The target is a cytochrome c domain-containing protein from Alphaproteobacteria.

Target sequence: MFLSIIILPQVIKADDLFDLGKKIFLEKGNCTTCHTLNDANSYGNVGPNLDEIKPDIARILLAVTNGIGVMPSYEGELSKSEIIAVATYVAQITN

Starting nanobody, numbered sequentially along its chain: EVQLVESGGGLVQAGGSLRLSCVASGIIDDDTFLAWYRQPPGNERDWVATIWQRYLNYADSVKGRFTVSRDNAKNTLYLQMNSLEPEDTATYYCWDLDEQIWGQGTLVTVSS

This is the structural model for those sequences.
Amino acid sequence: MFLSIIILPQVIKADDLFDLGKKIFLEKGNCTTCHTLNDANSYGNVGPNLDEIKPDIARILLAVTNGIGVMPSYEGELSKSEIIAVATYVAQITN
Amino acid sequence: EVQLVESGGGLVQAGGSLRLSCVASGIIDDDTFLAWYRQPPGNERDWVATIWQRYLNYADSVKGRFTVSRDNAKNTLYLQMNSLEPEDTATYYCWDLDEQIWGQGTLVTVSS
């Protein structure tokens, strides 16, 4: 009985956002062209290796939203929900 | 301009509990992405928890002990910290994605 309660709130909500984030990383965000992230089979080297720097979620959110250096801003290209999703994915898989 | 103000930090014995508050001077709602971070003495700032809409996420080191929540009517973010350990000693910060701002921090010291 109590196992069902624990599973319900964590698995359903976390998995949905994580899965969307990975999809954004691979497809709409096109992040693989520049970044290394082993979970996504991504080996780009224009930007930082995300497995090495292990960025915190605020750092990721700011970089994707505003751009940094040669990394473009995704504001207006990705929705706020998509930006949050991809940042959640990267943060969870690297930390 | 929007500000975030943390409070509720203090000295507590291991095994104890504290509830931190972060009051925003602007309006927060379910679509506001908010986070708790902490910076242990002499170390980098570490992520602790996020809340956005119904999604709650926690760092592995605090899962099961900490609970993030918010009261939109009071423009306040909360962190309930239970079963505190000396390793939880840090300055705790809140962060708002939309305004891209940090609070000033509140110090939590957990003694053994």

Nothing here has been measured; the structures and all effects on binding are a model's predictions.

Problem: Does the binder mutation D31W tend to improve or spoil binding?

Solution: It is predicted to spoil it badly. In CDR1, D31 holds target K80 through a salt bridge and a backbone hydrogen bond. Tryptophan replaces the negative charge with a bulky neutral ring system, and the variant has no reliable bound pose.

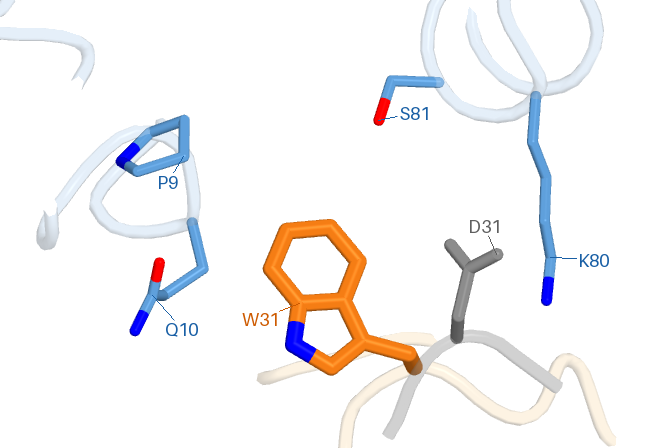
D31W beside target P9, Q10, K80 and S81, with the old side chain gray, the new one orange and target residues blue. Only one of the repeated predictions is pictured each time, with dashes for its possible hydrogen bonds; the text follows the consensus of the predictions, so the two can differ.

Problem: Does F33M weaken or strengthen binding?

Solution: It greatly weakens predicted binding. The ring of F33, also in CDR1, rests against target I57, L61 and I84. Methionine is hydrophobic too, yet gives no trustworthy complex, suggesting that this patch prefers a broad, rigid ring.

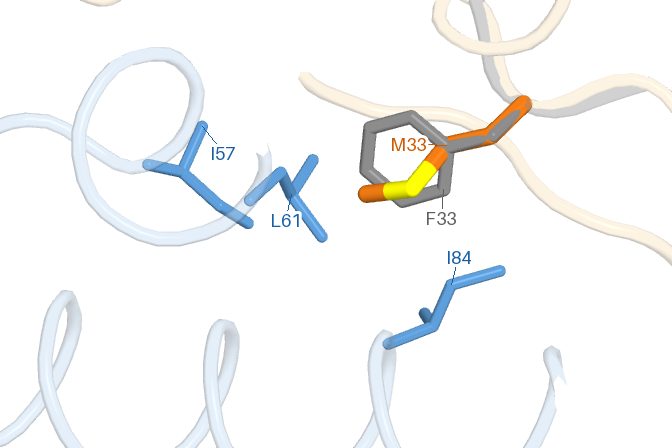
F33M with target I57, L61 and I84.

Problem: Does D31Y confer improved recognition of the target?

Solution: No, modelled recognition is far worse. Tyrosine can form hydrogen bonds but cannot replace the salt bridge to target K80, and the binder's placement becomes uncertain. As with tryptophan, lost charge, added bulk or both may be responsible.

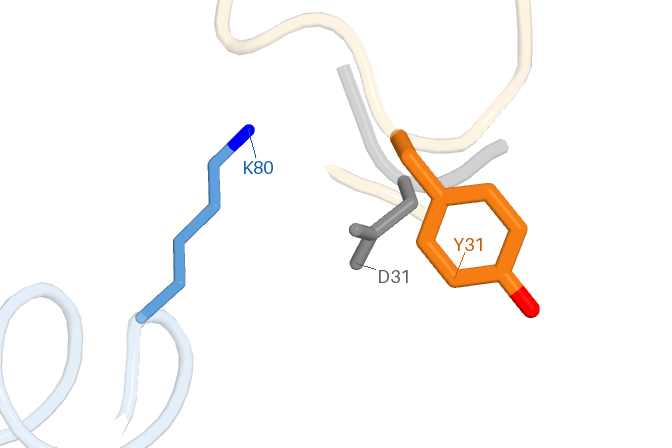
D31Y with target K80.

Problem: What does Y55I do to binding?

Solution: It leaves predicted binding about the same. In CDR2, Y55 lies against target L17; isoleucine keeps that contact and also reaches target I12. The ring appears dispensable, but without a clear gain the starting design remains the baseline.

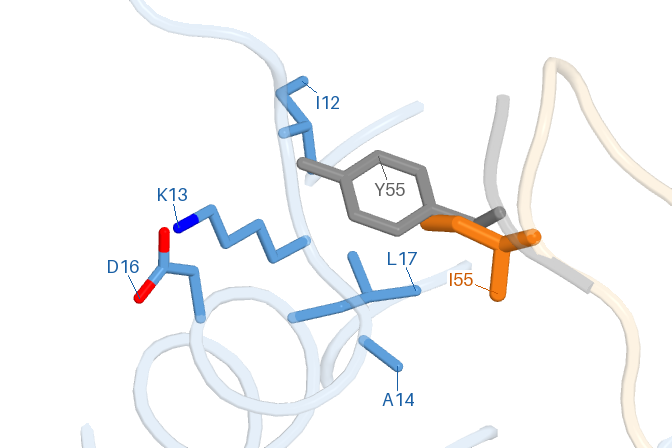
Y55I with target I12, K13, A14, D16 and L17.

Problem: Would D98W tend to improve binding or spoil it?

Solution: It is expected to spoil it severely. D98, in CDR3, is another acid paired with target K80. Tryptophan cannot balance the lysine's positive charge, and no convincing pose emerges.

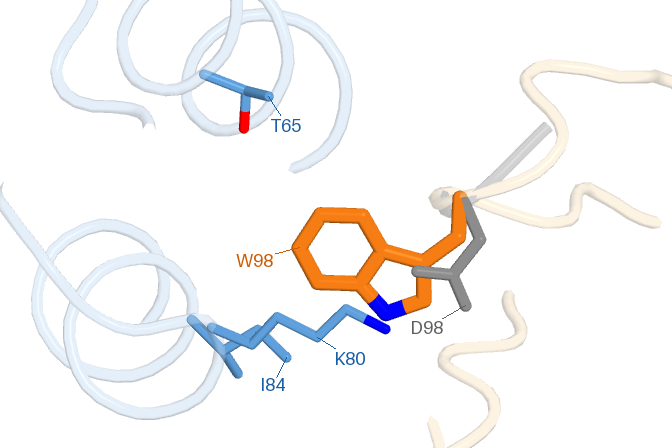
D98W with target T65, K80 and I84.

Problem: Is binding weaker or stronger with D98S?

Solution: Much weaker, in the prediction. Serine is small and polar, yet it too gives up the salt bridge to target K80 and leaves the pose unresolved. Bulk alone therefore seems unlikely to explain the tryptophan result.

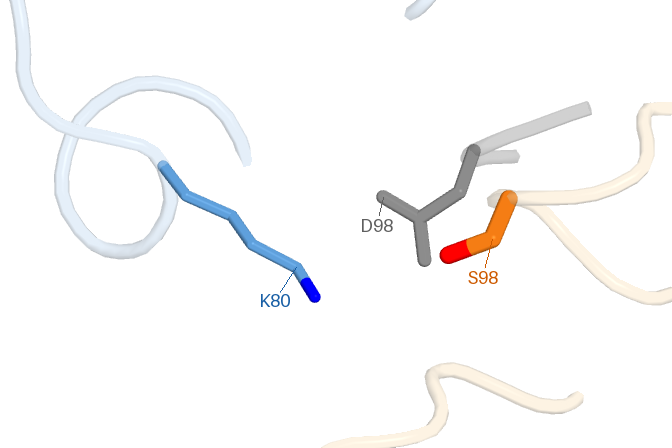
D98S with target K80.

Problem: Does D98Q improve recognition?

Solution: No, computed recognition worsens sharply. Glutamine offers hydrogen bonding without charge, and again the binder cannot be placed reliably. Large, small and amide side chains all fare poorly here, which points to the charge pairing with target K80 as the important feature.

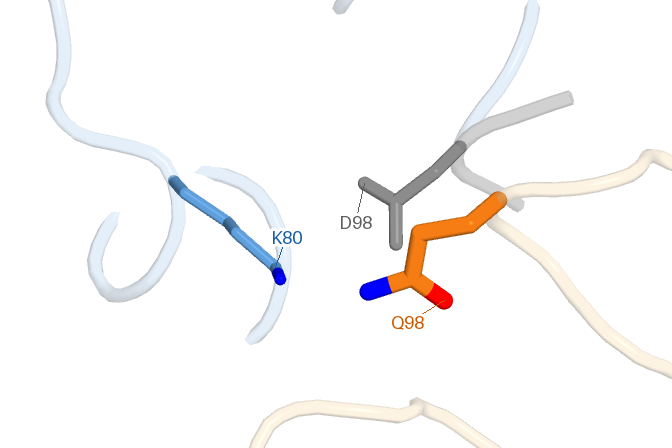
D98Q with target K80.

Problem: How does T50V affect binding?

Solution: It impairs predicted binding. T50, in CDR2, only grazes target I57, and so does valine. The mutation exchanges a hydroxyl for a methyl group, but the target contacts do not explain the decline.

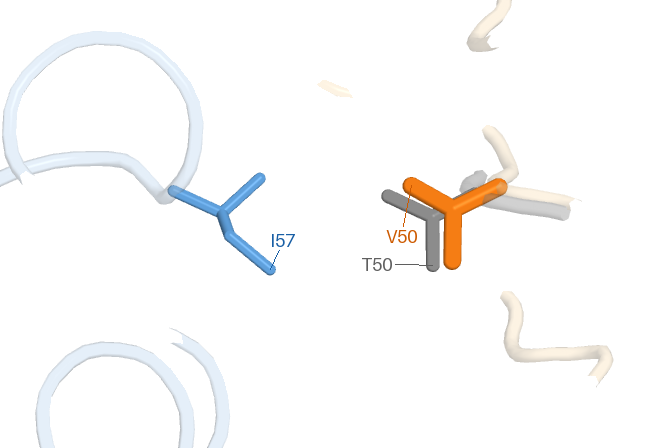
T50V with target I57.

Problem: Is L97Q likely to improve or spoil binding?

Solution: It is predicted to spoil it by a wide margin. L97, in CDR3, nestles against target L61 and I84. Glutamine yields no dependable pose, plausibly because its amide would have to shed water to sit against side chains that offer no hydrogen bonds.

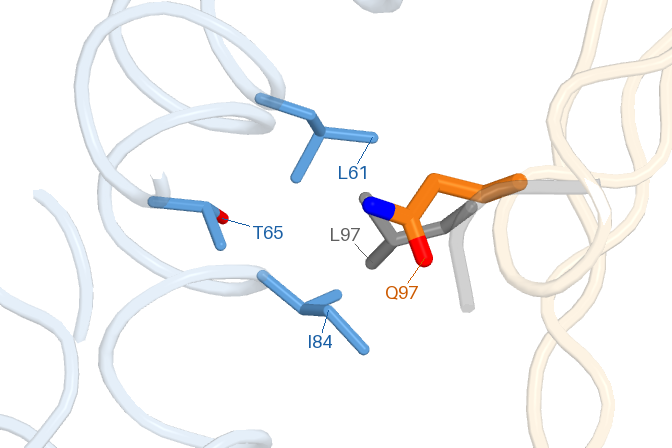
L97Q with target L61, T65 and I84.

Problem: Does Q100Y weaken or strengthen binding?

Solution: It weakens modelled binding. Q100, in CDR3, touches target L62 and hydrogen-bonds to target N66. Tyrosine keeps only the L62 contact. A salt bridge appears between binder R54 and target D16, but apparently does not make up for the lost hydrogen bond.

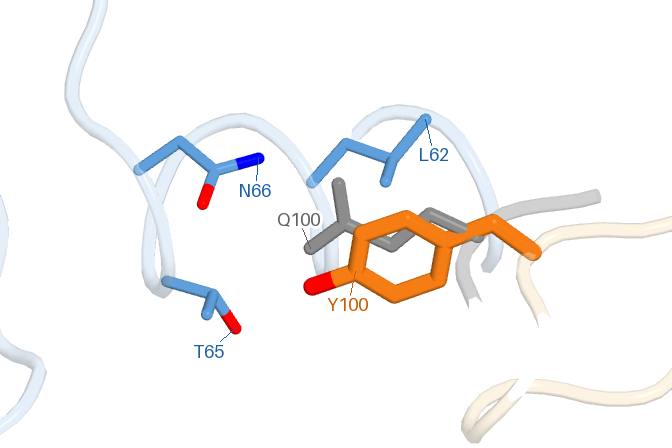
Q100Y with target L62, T65 and N66.

Problem: Does F33L confer better recognition?

Solution: No, predicted recognition worsens. Leucine keeps the hydrophobic character, but the pose is too uncertain to read contacts from. Like methionine, it probably covers target I57, L61 and I84 less well than phenylalanine does.

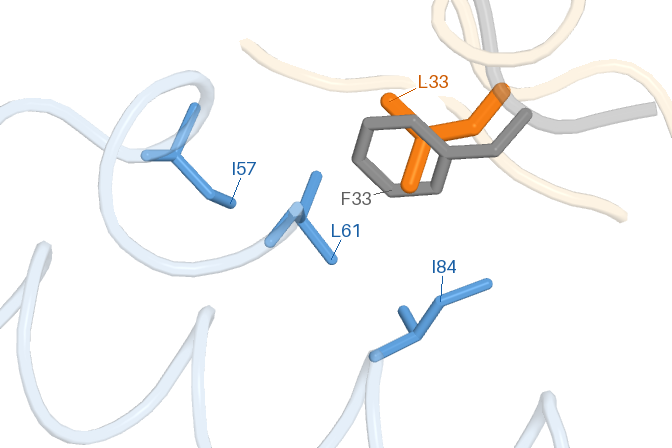
F33L with target I57, L61 and I84.

Problem: What does L97Y do to binding?

Solution: It enhances predicted binding, and this variant becomes the baseline. Tyrosine preserves leucine's contacts with target L61 and I84, adds packing against K80 and hydrogen-bonds to T65. Unlike glutamine, it seems to suit both parts of this site, with a ring for the hydrophobic surface and a hydroxyl for its polar edge.

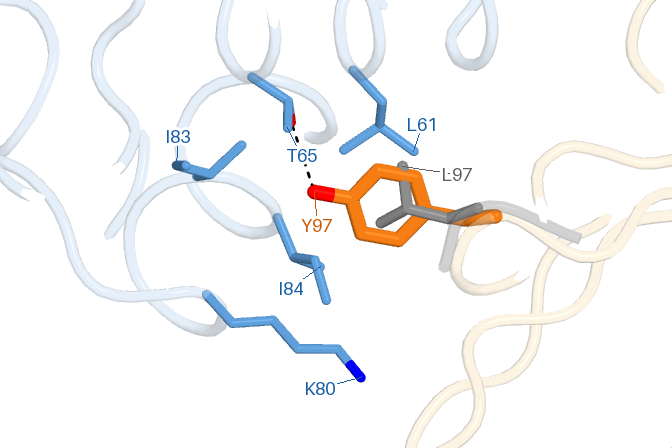
L97Y with target L61, T65, K80, I83 and I84.

Problem: On the L97Y baseline, does W52F tend to improve or spoil binding?

Solution: It tends to spoil it, according to the model. W52, in CDR2, spans target L17, S81 and I84, whereas the smaller phenylalanine ring keeps only I84. The salt bridge from binder D31 to target K80 also disappears.

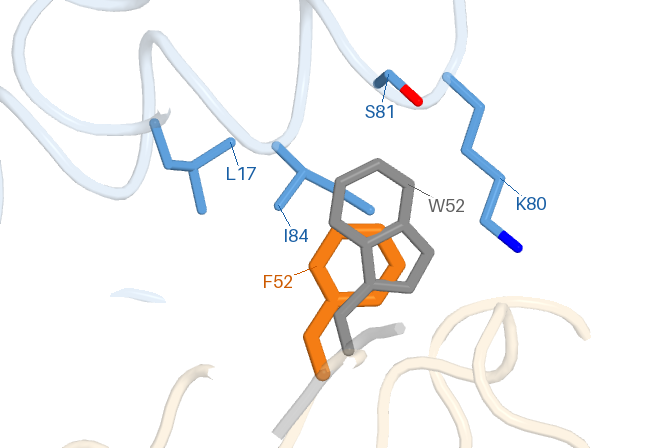
W52F with target L17, K80, S81 and I84.

Problem: Is binding weakened or strengthened by W52Q?

Solution: Predicted binding is greatly weakened. Polar glutamine loses tryptophan's packing and merely brushes target I84. Binder D31 loses its salt bridge, and framework Y37 loses its hydrogen bond and packing with target D56. New contacts from binder W47 to target D56 and binder Y97 to target T65 do not appear to compensate.

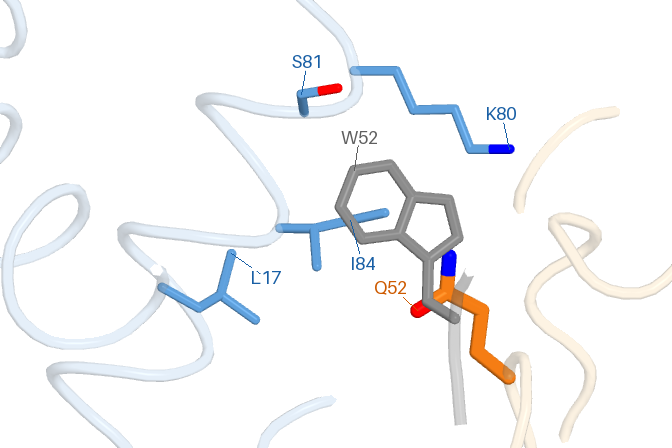
W52Q with target L17, K80, S81 and I84.

Problem: Does W52V confer improved recognition?

Solution: No, computed recognition is about level, so the baseline keeps W52. Valine lets go of target S81 but retains L17 and I84 in a shifted pose. Binder D31 loses both bonds to target K80, and binder Y37 its hydrogen bond to target D56. In exchange, binder W47 meets target D56 and A58, and binder Q53 hydrogen-bonds to the backbone of target D15. Reaching both L17 and I84 may be what separates tryptophan and valine from phenylalanine and glutamine, though the shift complicates the comparison.

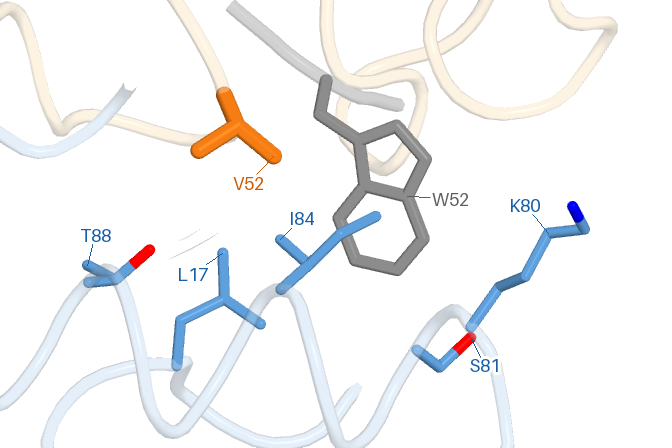
W52V with target L17, K80, S81, I84 and T88.

Problem: What effect does L56I have on binding?

Solution: It enhances modelled binding, making L56I+L97Y the baseline. Neither leucine nor isoleucine at this CDR2 position keeps a lasting contact with the target, but nearby binder R54 now leans on target K13. Isoleucine branches closer to the backbone and may subtly reshape the loop, although the contacts cannot establish this.

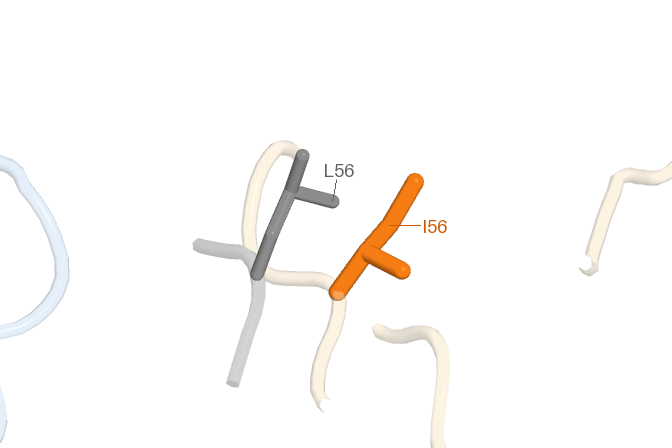
L56I, with no target residue near enough to be drawn.

Problem: On the L56I+L97Y baseline, does F33L tend to improve or spoil binding?

Solution: It is predicted to spoil it badly. Leucine reaches target L61 and I84 but misses I57. Contacts from binder R54 to target K13 and binder Y55 to target A14 vanish too, suggesting that the phenylalanine ring also helps seat CDR2.

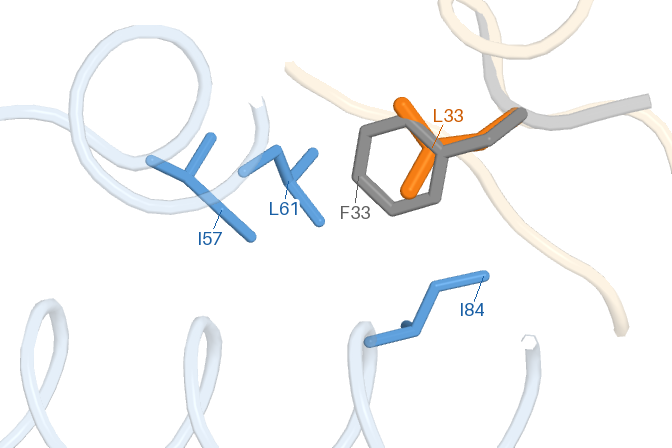
F33L with target I57, L61 and I84.

The best design overall is L56I+L97Y, which has a confidently modelled interface and is predicted to bind far better than the starting nanobody.

Final sequence: EVQLVESGGGLVQAGGSLRLSCVASGIIDDDTFLAWYRQPPGNERDWVATIWQRYINYADSVKGRFTVSRDNAKNTLYLQMNSLEPEDTATYYCWDYDEQIWGQGTLVTVSS

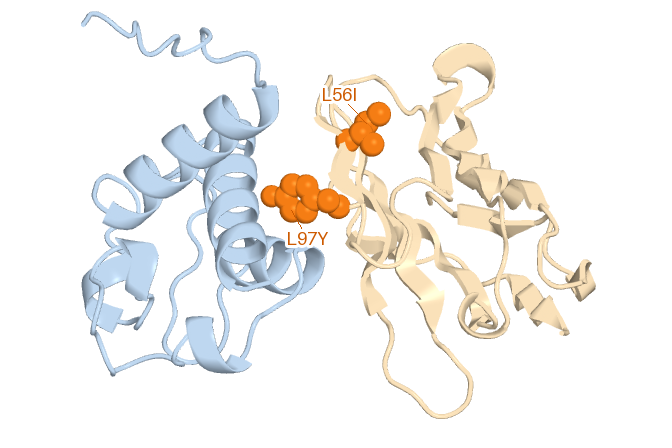
The final complex, with the target pale blue, the binder pale orange and the side chains changed by L56I+L97Y as orange spheres.

The predictions favor a binder that covers the target's hydrophobic helical surface and meets the polar residues around it. Binder F33 supplies an aromatic ring for target I57, L61 and I84, while binder Y97 combines packing with a hydrogen bond to target T65. Binder position 52 does best with a hydrophobic side chain that reaches target L17 and I84, and position 56 prefers isoleucine to leucine, probably for an indirect reason. Binder Y37, W47 and W95, never varied here, cover the target between D56 and L62.

At the polar edge, the predictions favor aspartates at binder positions 31 and 98 facing target K80, and glutamine at 100 facing target N66. In the binder, they argue against neutral residues at 98, large aromatics at 31, methionine or leucine at 33, glutamine at 52 or 97, phenylalanine at 52, valine at 50 and tyrosine at 100.